Q: The target is a RelE/ParE family toxin from a type II toxin-antitoxin system of Oscillibacter.

Target sequence: MSKYKVVTAHCVHAMLLQHTAFIAGVSTPAAKRFRDEFADVLKRLSENPFQFPPYEDPNLPKDVYRGAFFANWYKAVFSVSDNVVYLDAVIDCRAKSDTFWADK

Starting minibinder: MSKREERYSEPGSSKSAELFKKEALEKAKELIEKKGALEKAKNYILAAVLFSDIDENLSIEDLMIILKAFIEKVKKLLKQ

Computed backbone of the complex, before any changes:
Amino acid sequence: MSKYKVVTAHCVHAMLLQHTAFIAGVSTPAAKRFRDEFADVLKRLSENPFQFPPYEDPNLPKDVYRGAFFANWYKAVFSVSDNVVYLDAVIDCRAKSDTFWADK
Amino acid sequence: MSKREERYSEPGSSKSAELFKKEALEKAKELIEKKGALEKAKNYILAAVLFSDIDENLSIEDLMIILKAFIEKVKKLLKQ
């Protein structure tokens, strides 16, 4: 069984903080659950990132990204290369637009 | 090679924990300087605690107690 190394882009740290801080303003238990669900996504990515479906966006290269849906409203956007999972964004699916590729 | 690796870190590593702390402190400083934003600053510190490696001598609960007390002191100074 192959295992994948998971790494997160530094811009994702700010995204996680912003989402978690917003949730904590509503409910501290909900912020803890958001963290726990994200940790579960990381574990599942390390086991088999291909269980998650392709992620499509007109501003992204086709057939490169996948998305792991979690915590009701969020998606972890990642790509896979050489047994490494590169997590590039955690987006709020209720938000209108996301241009995380501009930092590449 | 260095460009790609410089933009990523492993979850749970000391580098990742330092990035969470750095980003949260920068945002919290900004929010503390704004009138009426102290509760938002607290939320960023809590978020950083949730994503940090906590085996660095403090439990999450202990850190939250200390930060809450600090924020209350800053609130009093700003309202005088």
């Amino acid at each position: 069984m192959s295992k994948y190394k998971v790494v997160t882009a530094h811009c994702v740290h700010a995204m996680l903080l912003q989402h978690t801080a917003f949730i904590a303003g509503v409910s501290t238990p909900a912020a803890k659950r958001f963290r726990d669900e994200f940790a579960d996504v990381l574990k599942r990515l390390s086991e088999n990132p291909f269980q998650f479906p392709p992620y499509e966006d007109p501003n992204l290269p086709k057939d490169v990204y996948r998305g792991a849906f979690f915590a009701n409203w969020y998606k972890a956007v990642f790509s896979v290369s050489d047994n490494v999972v590169y997590l590039d964004a955690v987006i709020d699916c209720r938000a209108k637009s996301d241009t995380f590729w501009a930092d590449k | 090679m260095s460009k790609r690796e410089e933009r990523y870190s492993e979850p749970g590593s000391s580098k990742s924990a330092e990035l969470f702390k750095k980003e949260a402190l920068e945002k919290a400083k900004e929010l503390i300087e704004k009138k009426g934003a102290l509760e938002k600053a607290k939320n960023y510190i809590l978020a950083a605690v949730l994503f940090s490696d906590i085996d660095e001598n403090l439990s999450i609960e202990d850190l939250m107690i200390i930060l809450k007390a600090f924020i209350e002191k800053v609130k009093k100074l700003l309202k005088q």

A: All structures and effects on binding here are computed predictions, presumably reasonable guesses, rather than measurements.

Q: Do the edits tyrosine 8 to glutamine, alanine 24 to valine and leucine 50 to tyrosine make the binder less effective?

A: Yes, it is predicted to be far less effective. Originally, Tyr8 lies along the target's strands and hydrogen-bonds to Asp88, the binder's Ala24 touches target Leu17, and Leu50 meets target Ala31, Lys32 and Arg35. The variant cannot be placed reliably, and no single edit can be blamed. The starting design remains the template for further edits.

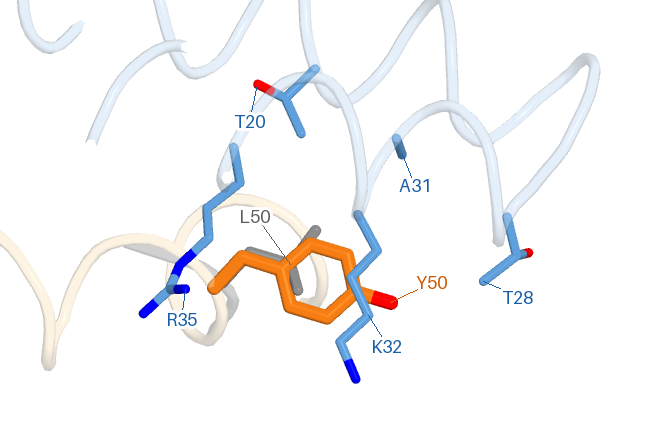
Leucine 50 to tyrosine, old side chain gray and new orange, with target Thr20, Thr28, Ala31, Lys32 and Arg35 in blue. These views use one predicted model apiece and draw its polar contacts as dashes; only those that persist from model to model count as bonds in the text.

Q: What happens with tyrosine 8 to leucine, phenylalanine 20 to methionine and alanine 24 to valine?

A: Predicted binding gets much weaker, again with no dependable placement. The design gives up the Tyr8 ring on the target's strands and the Phe20 ring against target His13, Leu16 and Leu17. Either loss could matter, as could the bulkier valine.

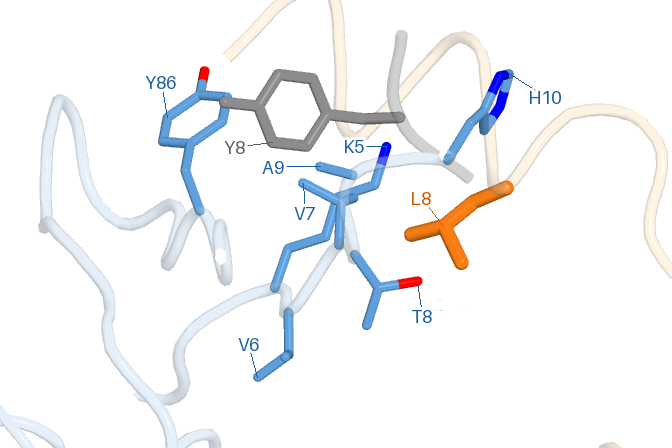
Tyrosine 8 to leucine, overlaid on the earlier pose, near target Val7, Thr8, Ala9 and Tyr86.

Q: Does the binder bind better with glutamate 56 to lysine?

A: Yes, better, by the prediction. Glu56, in a loop, has no stable contact, whereas Lys56 hydrogen-bonds through its backbone to target Arg35. The binder's Ile54 backbone also bonds to Arg35, Asn57 bonds to target Lys32, and Ile60 meets target Thr28. The loop probably settles differently, since the new charge has no direct partner. This becomes the template.

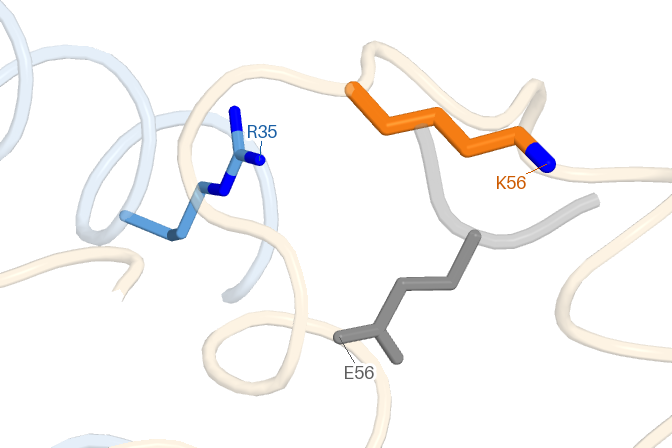
Glutamate 56 to lysine beside target Arg35, with the old binder overlaid on the new pose.

Q: Do glutamate 6 to tyrosine and asparagine 57 to glutamate render it less effective?

A: Yes, far less effective in the model. Glu6 only grazes target His10, and Tyr6 finds no lasting partner. Glu57 loses the asparagine's hydrogen bond to target Lys32, despite its complementary charge. The binder's Tyr8 also loses contacts with target His10 and Asp88, suggesting a wider disturbance.

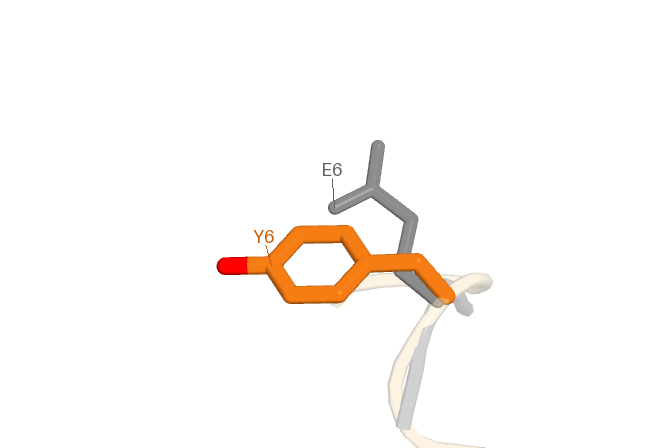
Glutamate 6 to tyrosine, with no target residue near enough to draw.

Q: What happens if we go with alanine 47 to valine?

A: Expected binding falls sharply. Ala47, on the third helix, sits against target Leu17 and Thr20; valine meets Thr20 and Ala21 instead. Hydrogen bonds from the binder's Ser16 and Tyr8 backbone to target His13 and His10 disappear. The branched side chain probably needs more room than this spot offers.

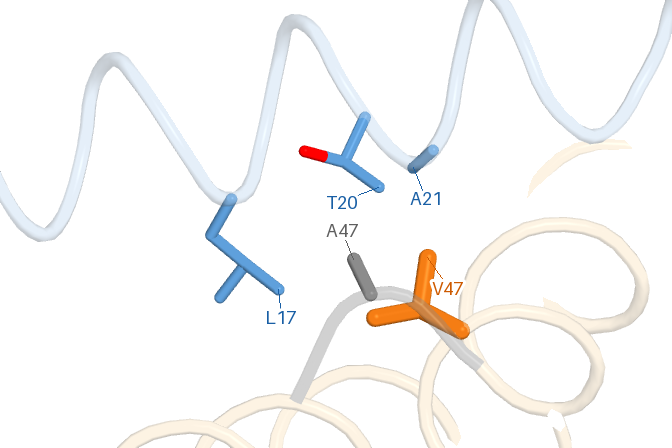
Alanine 47 to valine against target Leu17, Thr20 and Ala21.

Q: Is binding better with phenylalanine 51 to tryptophan and lysine 56 to isoleucine?

A: No, it is predicted to be worse. Trp51 keeps the phenylalanine's contacts with target Leu16, Thr20, Phe34, Arg35 and Phe38, adding a hydrogen bond to Thr20. But binder positions 53 and 56 lose their backbone bonds to Arg35, and Asn57 releases target Lys32. Either edit could be unsettling that stretch.

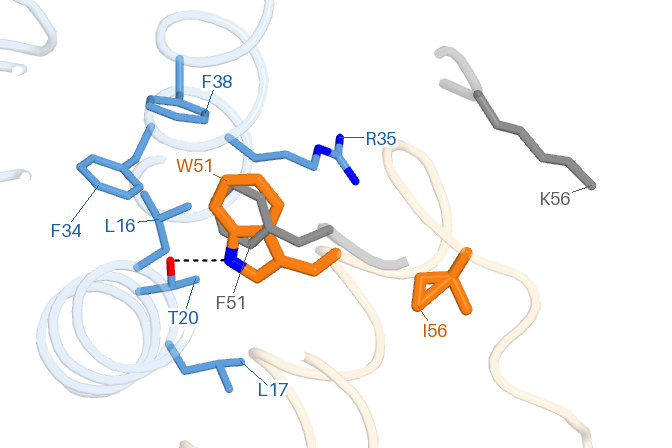
Phenylalanine 51 to tryptophan and lysine 56 to isoleucine, with target Leu16, Thr20, Phe34, Arg35 and Phe38.

Q: Do glutamate 10 to tryptophan and isoleucine 60 to glutamate make it less effective?

A: Yes, computed binding is weaker. Glu10 forms a salt bridge with target Lys5, while tryptophan merely brushes target Val6 and Val7. Glu60 abandons the isoleucine's packing against target Thr28, Pro29 and Lys32. Both losses plausibly contribute.

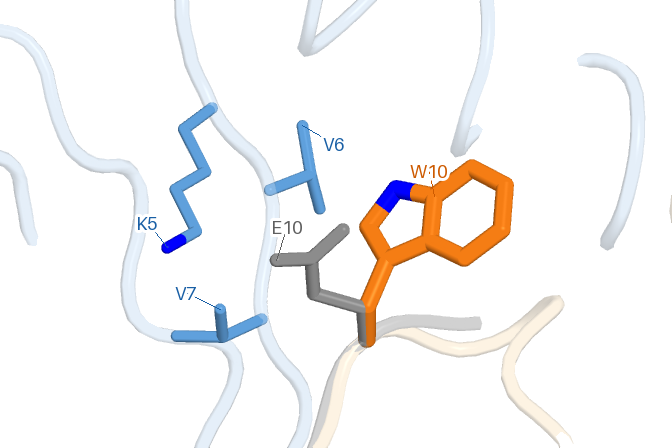
Glutamate 10 to tryptophan near target Lys5, Val6 and Val7.

Q: What happens with tyrosine 8 to phenylalanine?

A: Predicted binding gets much weaker. The ring still rests on target Val7, Thr8, Ala9 and Tyr86, but without the hydroxyl it cannot hydrogen-bond to target Asp88. Its backbone bond to target His10 goes too, as do distant contacts such as binder Leu46 with target Thr28. In this template, the hydroxyl may help steady the whole pose.

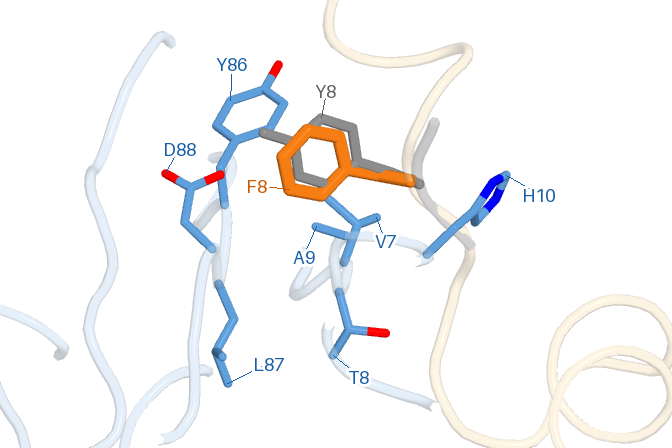
Tyrosine 8 to phenylalanine among target Val7, His10, Tyr86 and Asp88.

Q: Does it bind better with tyrosine 8 to leucine alone?

A: No, far worse in the prediction, with no trustworthy pose. Leucine is hydrophobic, but presumably cannot cover the target's strands as a flat ring does. This edit might be enough to explain the earlier design that includes it.

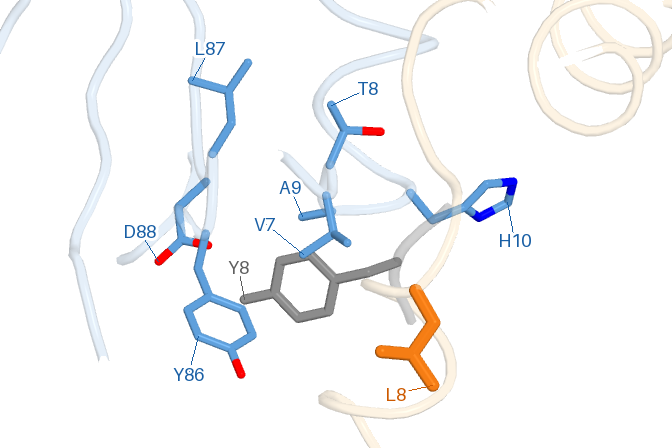
Tyrosine 8 to leucine with target Val7, Thr8, Ala9, Tyr86 and Asp88.

Q: Do serine 16 to arginine and tyrosine 44 to leucine leave the binder less effective?

A: Yes, far less effective, as modelled. Arg16 leans on target His13 without the serine's hydrogen bond. Tyr44 spans target Leu17, Gln18 and Ala21, while leucine reaches only Ala21. A short polar group and a broad ring seem better matched to this target helix.

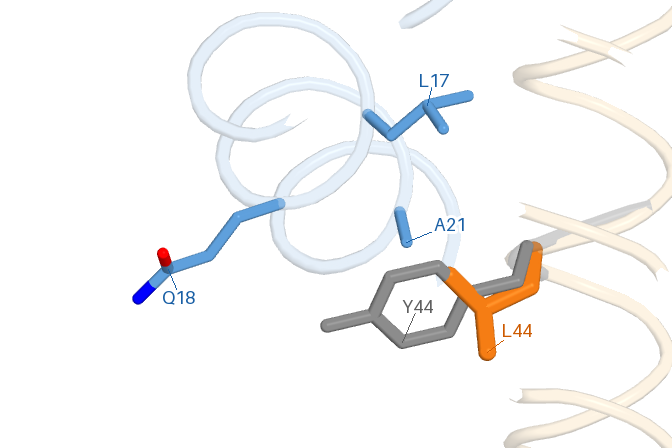
Tyrosine 44 to leucine beside target Leu17, Gln18 and Ala21.

Q: What happens with serine 9 to threonine and phenylalanine 20 to methionine?

A: Computed binding drops steeply. Thr9 keeps the backbone pairing with target Thr8 and gains a hydrogen bond to target His13, while binder Ser16 loses its own. Met20 touches target His13 and Leu17 but, unlike phenylalanine, misses Leu16. Either the thinner packing or the rearranged bonds could be responsible.

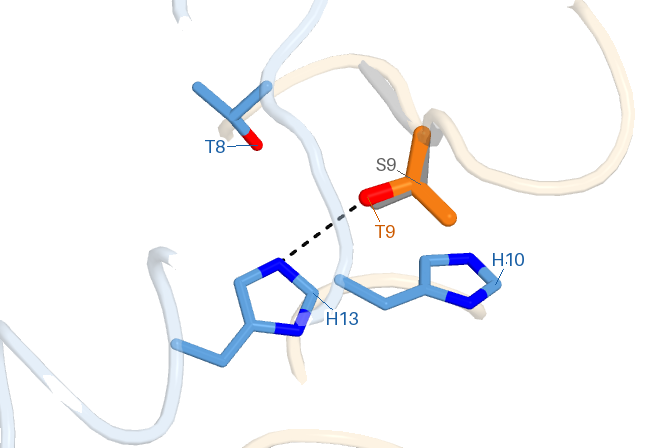
Serine 9 to threonine near target Thr8, His10 and His13.

Q: Is binding better with glutamate 23 to lysine, lysine 35 to aspartate and isoleucine 45 to leucine?

A: Yes, it is predicted to be far better. Glu23 hydrogen-bonds to the backbone of target Ala14, whereas Lys23 lies against His13 and Ala14, as its long carbon chain allows. Binder positions 35 and 45 have no stable target contact before or after. Elsewhere, binder Glu5 gains target Tyr86 and Ile54 packs against target Arg35, though Asn57 loses its bond to target Lys32. These contacts do not show which edit matters most. All three enter the template.

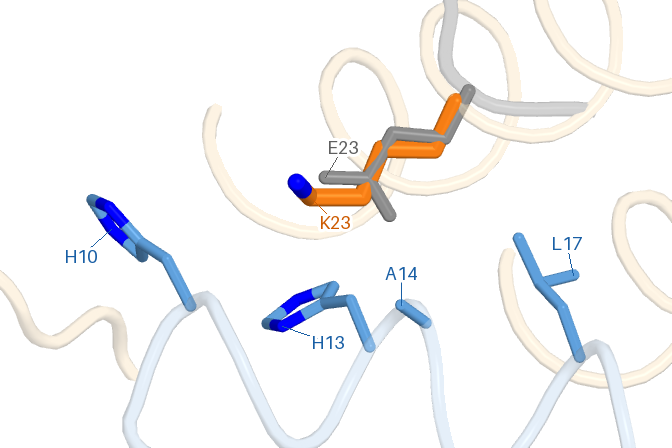
Glutamate 23 to lysine with target His10, His13, Ala14 and Leu17.

Q: Do serine 9 to valine and aspartate 53 to asparagine render it less effective?

A: No, the model makes it more effective. Val9 keeps the backbone bonds to target Thr8, and Asn53 keeps the one to target Arg35. The binder's Tyr8 regains packing against target Asp88, while Tyr8 and Ile54 lose backbone bonds, so contacts hardly explain the gain. Valine's preference for extended backbones may suit pairing with a strand. Both edits are carried forward.

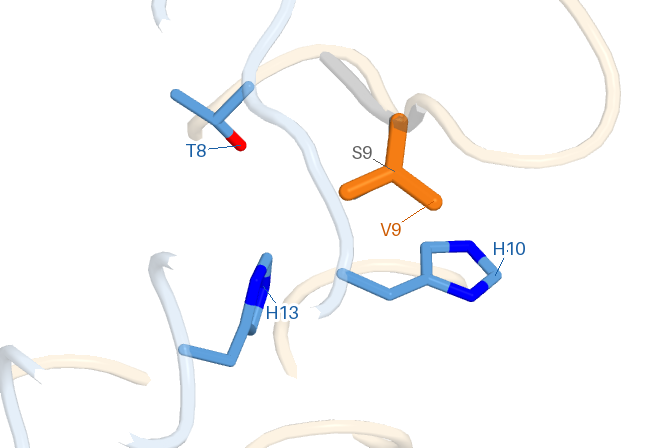
Serine 9 to valine near target Thr8, His10 and His13.

Q: What happens with alanine 24 to glycine, asparagine 43 to lysine and leucine 63 to valine?

A: Nothing really; predicted binding is roughly unchanged. Gly24 nearly loses target Leu17, Val63 no longer reaches target Lys32, and Lys43 adds target Gly25 to its contacts with Ala21 and Ala24. These effects may be small or may cancel. The template stays.

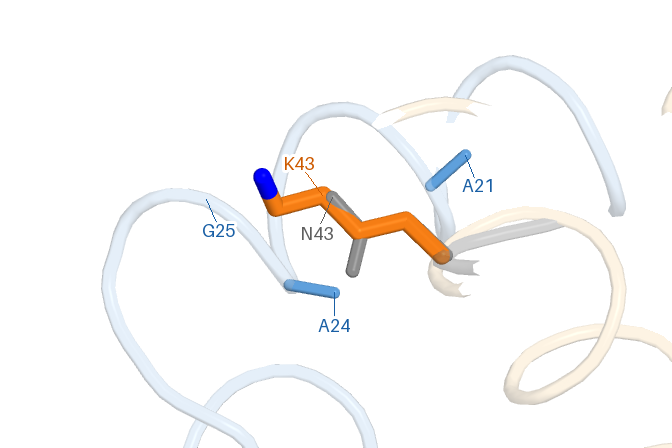
Asparagine 43 to lysine against target Ala21, Ala24 and Gly25.

Q: Does it bind better with lysine 23 to arginine, tyrosine 44 to serine and isoleucine 54 to tyrosine?

A: No, expected binding is far worse. Arg23 adds contact with target Leu17 and a bond to the target's His10 backbone, and Tyr54 trades target Phe38 for Leu42. Ser44 scarcely reaches target Leu17 and Ala21, which tyrosine covers. Losing that ring is a plausible cause, though it is not isolated.

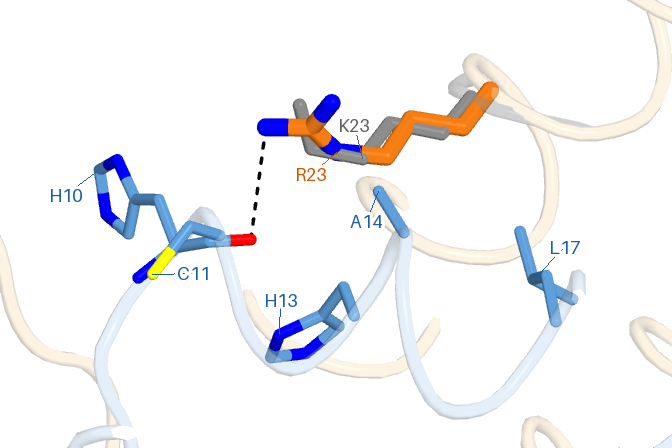
Lysine 23 to arginine with target His10, His13, Ala14 and Leu17.

Q: Do proline 11 to lysine and leucine 63 to alanine make it less effective?

A: No, it is predicted to be about equally effective. Lys11 keeps target Leu42 and exchanges contact with target Thr8 for packing and a backbone bond with Val6. Ala63 loses target Lys32, again suggesting that this contact is dispensable. Neither edit is kept.

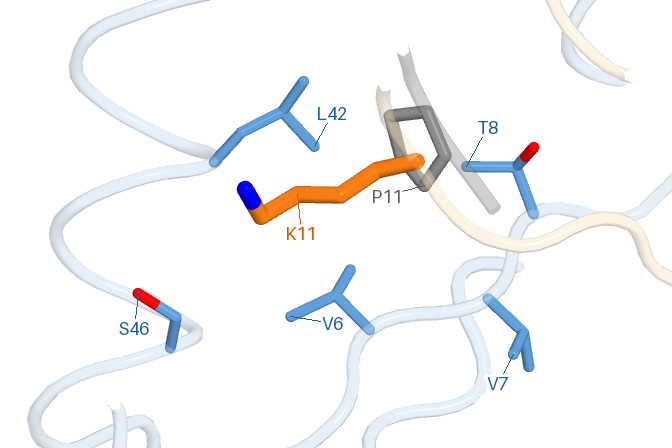
Proline 11 to lysine near target Val6, Thr8 and Leu42.

Q: What happens with glutamate 10 to valine, phenylalanine 20 to methionine and alanine 47 to asparagine?

A: Modelled binding gets much weaker, and no reliable arrangement emerges. In the template, Glu10 touches target Lys5, while Phe20 and Ala47 both meet target Leu17. A larger, polar residue probably fits position 47 poorly, but the other edits may share the blame.

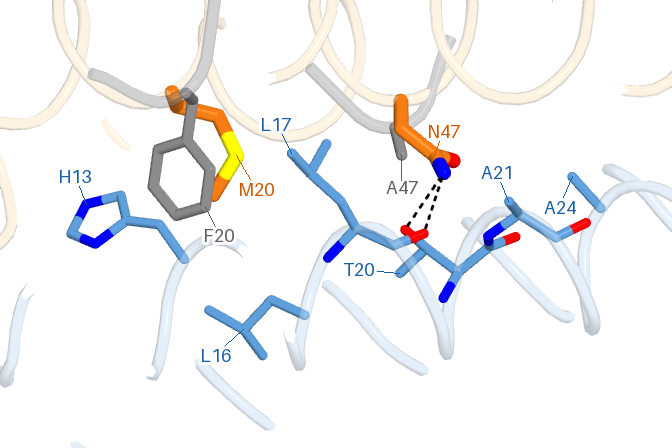
Alanine 47 to asparagine and phenylalanine 20 to methionine, with target His13, Leu16, Leu17 and Thr20.

Q: Does the current template bind better with tyrosine 8 to phenylalanine?

A: No, about the same in the prediction, so tyrosine stays. The ring keeps most of its packing and again loses the bond to target Asp88. This time, however, binder Arg4 forms a salt bridge with Asp88, and the Ile54 backbone bonds to target Arg35. That compensation may explain why an edit so costly in the earlier template is tolerated here.

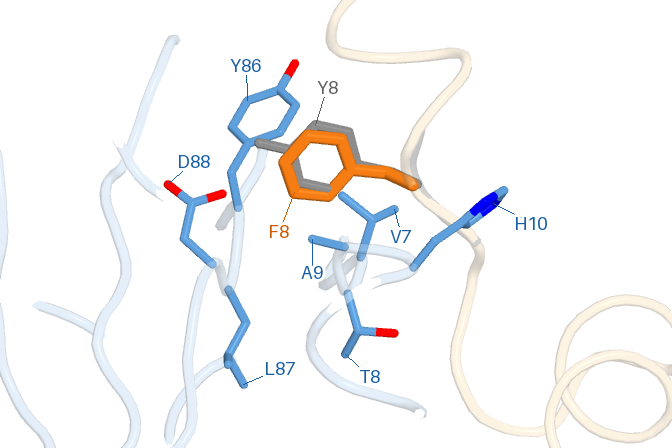
Tyrosine 8 to phenylalanine among target Val7, Thr8, Ala9, Tyr86 and Asp88.

Q: Which design comes out best overall?

A: The one combining serine 9 to valine, glutamate 23 to lysine, lysine 35 to aspartate, isoleucine 45 to leucine, aspartate 53 to asparagine and glutamate 56 to lysine. It is predicted to bind far better than the start, with a confidently modelled interface.

Its sequence: MSKREERYVEPGSSKSAELFKKKALEKAKELIEKDGALEKAKNYLLAAVLFSNIDKNLSIEDLMIILKAFIEKVKKLLKQ

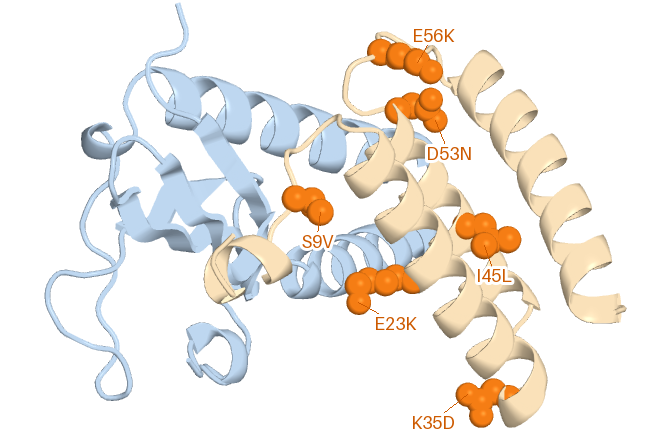
The final complex, target pale blue and binder pale orange, with side chains changed from the start as orange spheres.

Q: What does this target want from a binder?

A: Along the target's strands, the predictions favor an aromatic ring at binder position 8, a polar partner for target Asp88, and backbone pairing between position 9 and target Thr8. On the target's helices, they favor broad rings at binder Phe20, Tyr44 and Phe51 around a small Ala47, although those rings are only changed alongside other edits. At the edges, the favored design has Ser16 and Lys23 against target His13, and offers backbone hydrogen bonds from Leu50 and Asn53 to target Arg35.

Binder positions 11, 43 and 63 appear more forgiving. The predictions argue against removing the ring at 8 or enlarging 47 and, less directly, against methionine at 20, smaller side chains at 44, or disturbing the stretch from 53 to 60 that lies against the target's Lys32 and Arg35.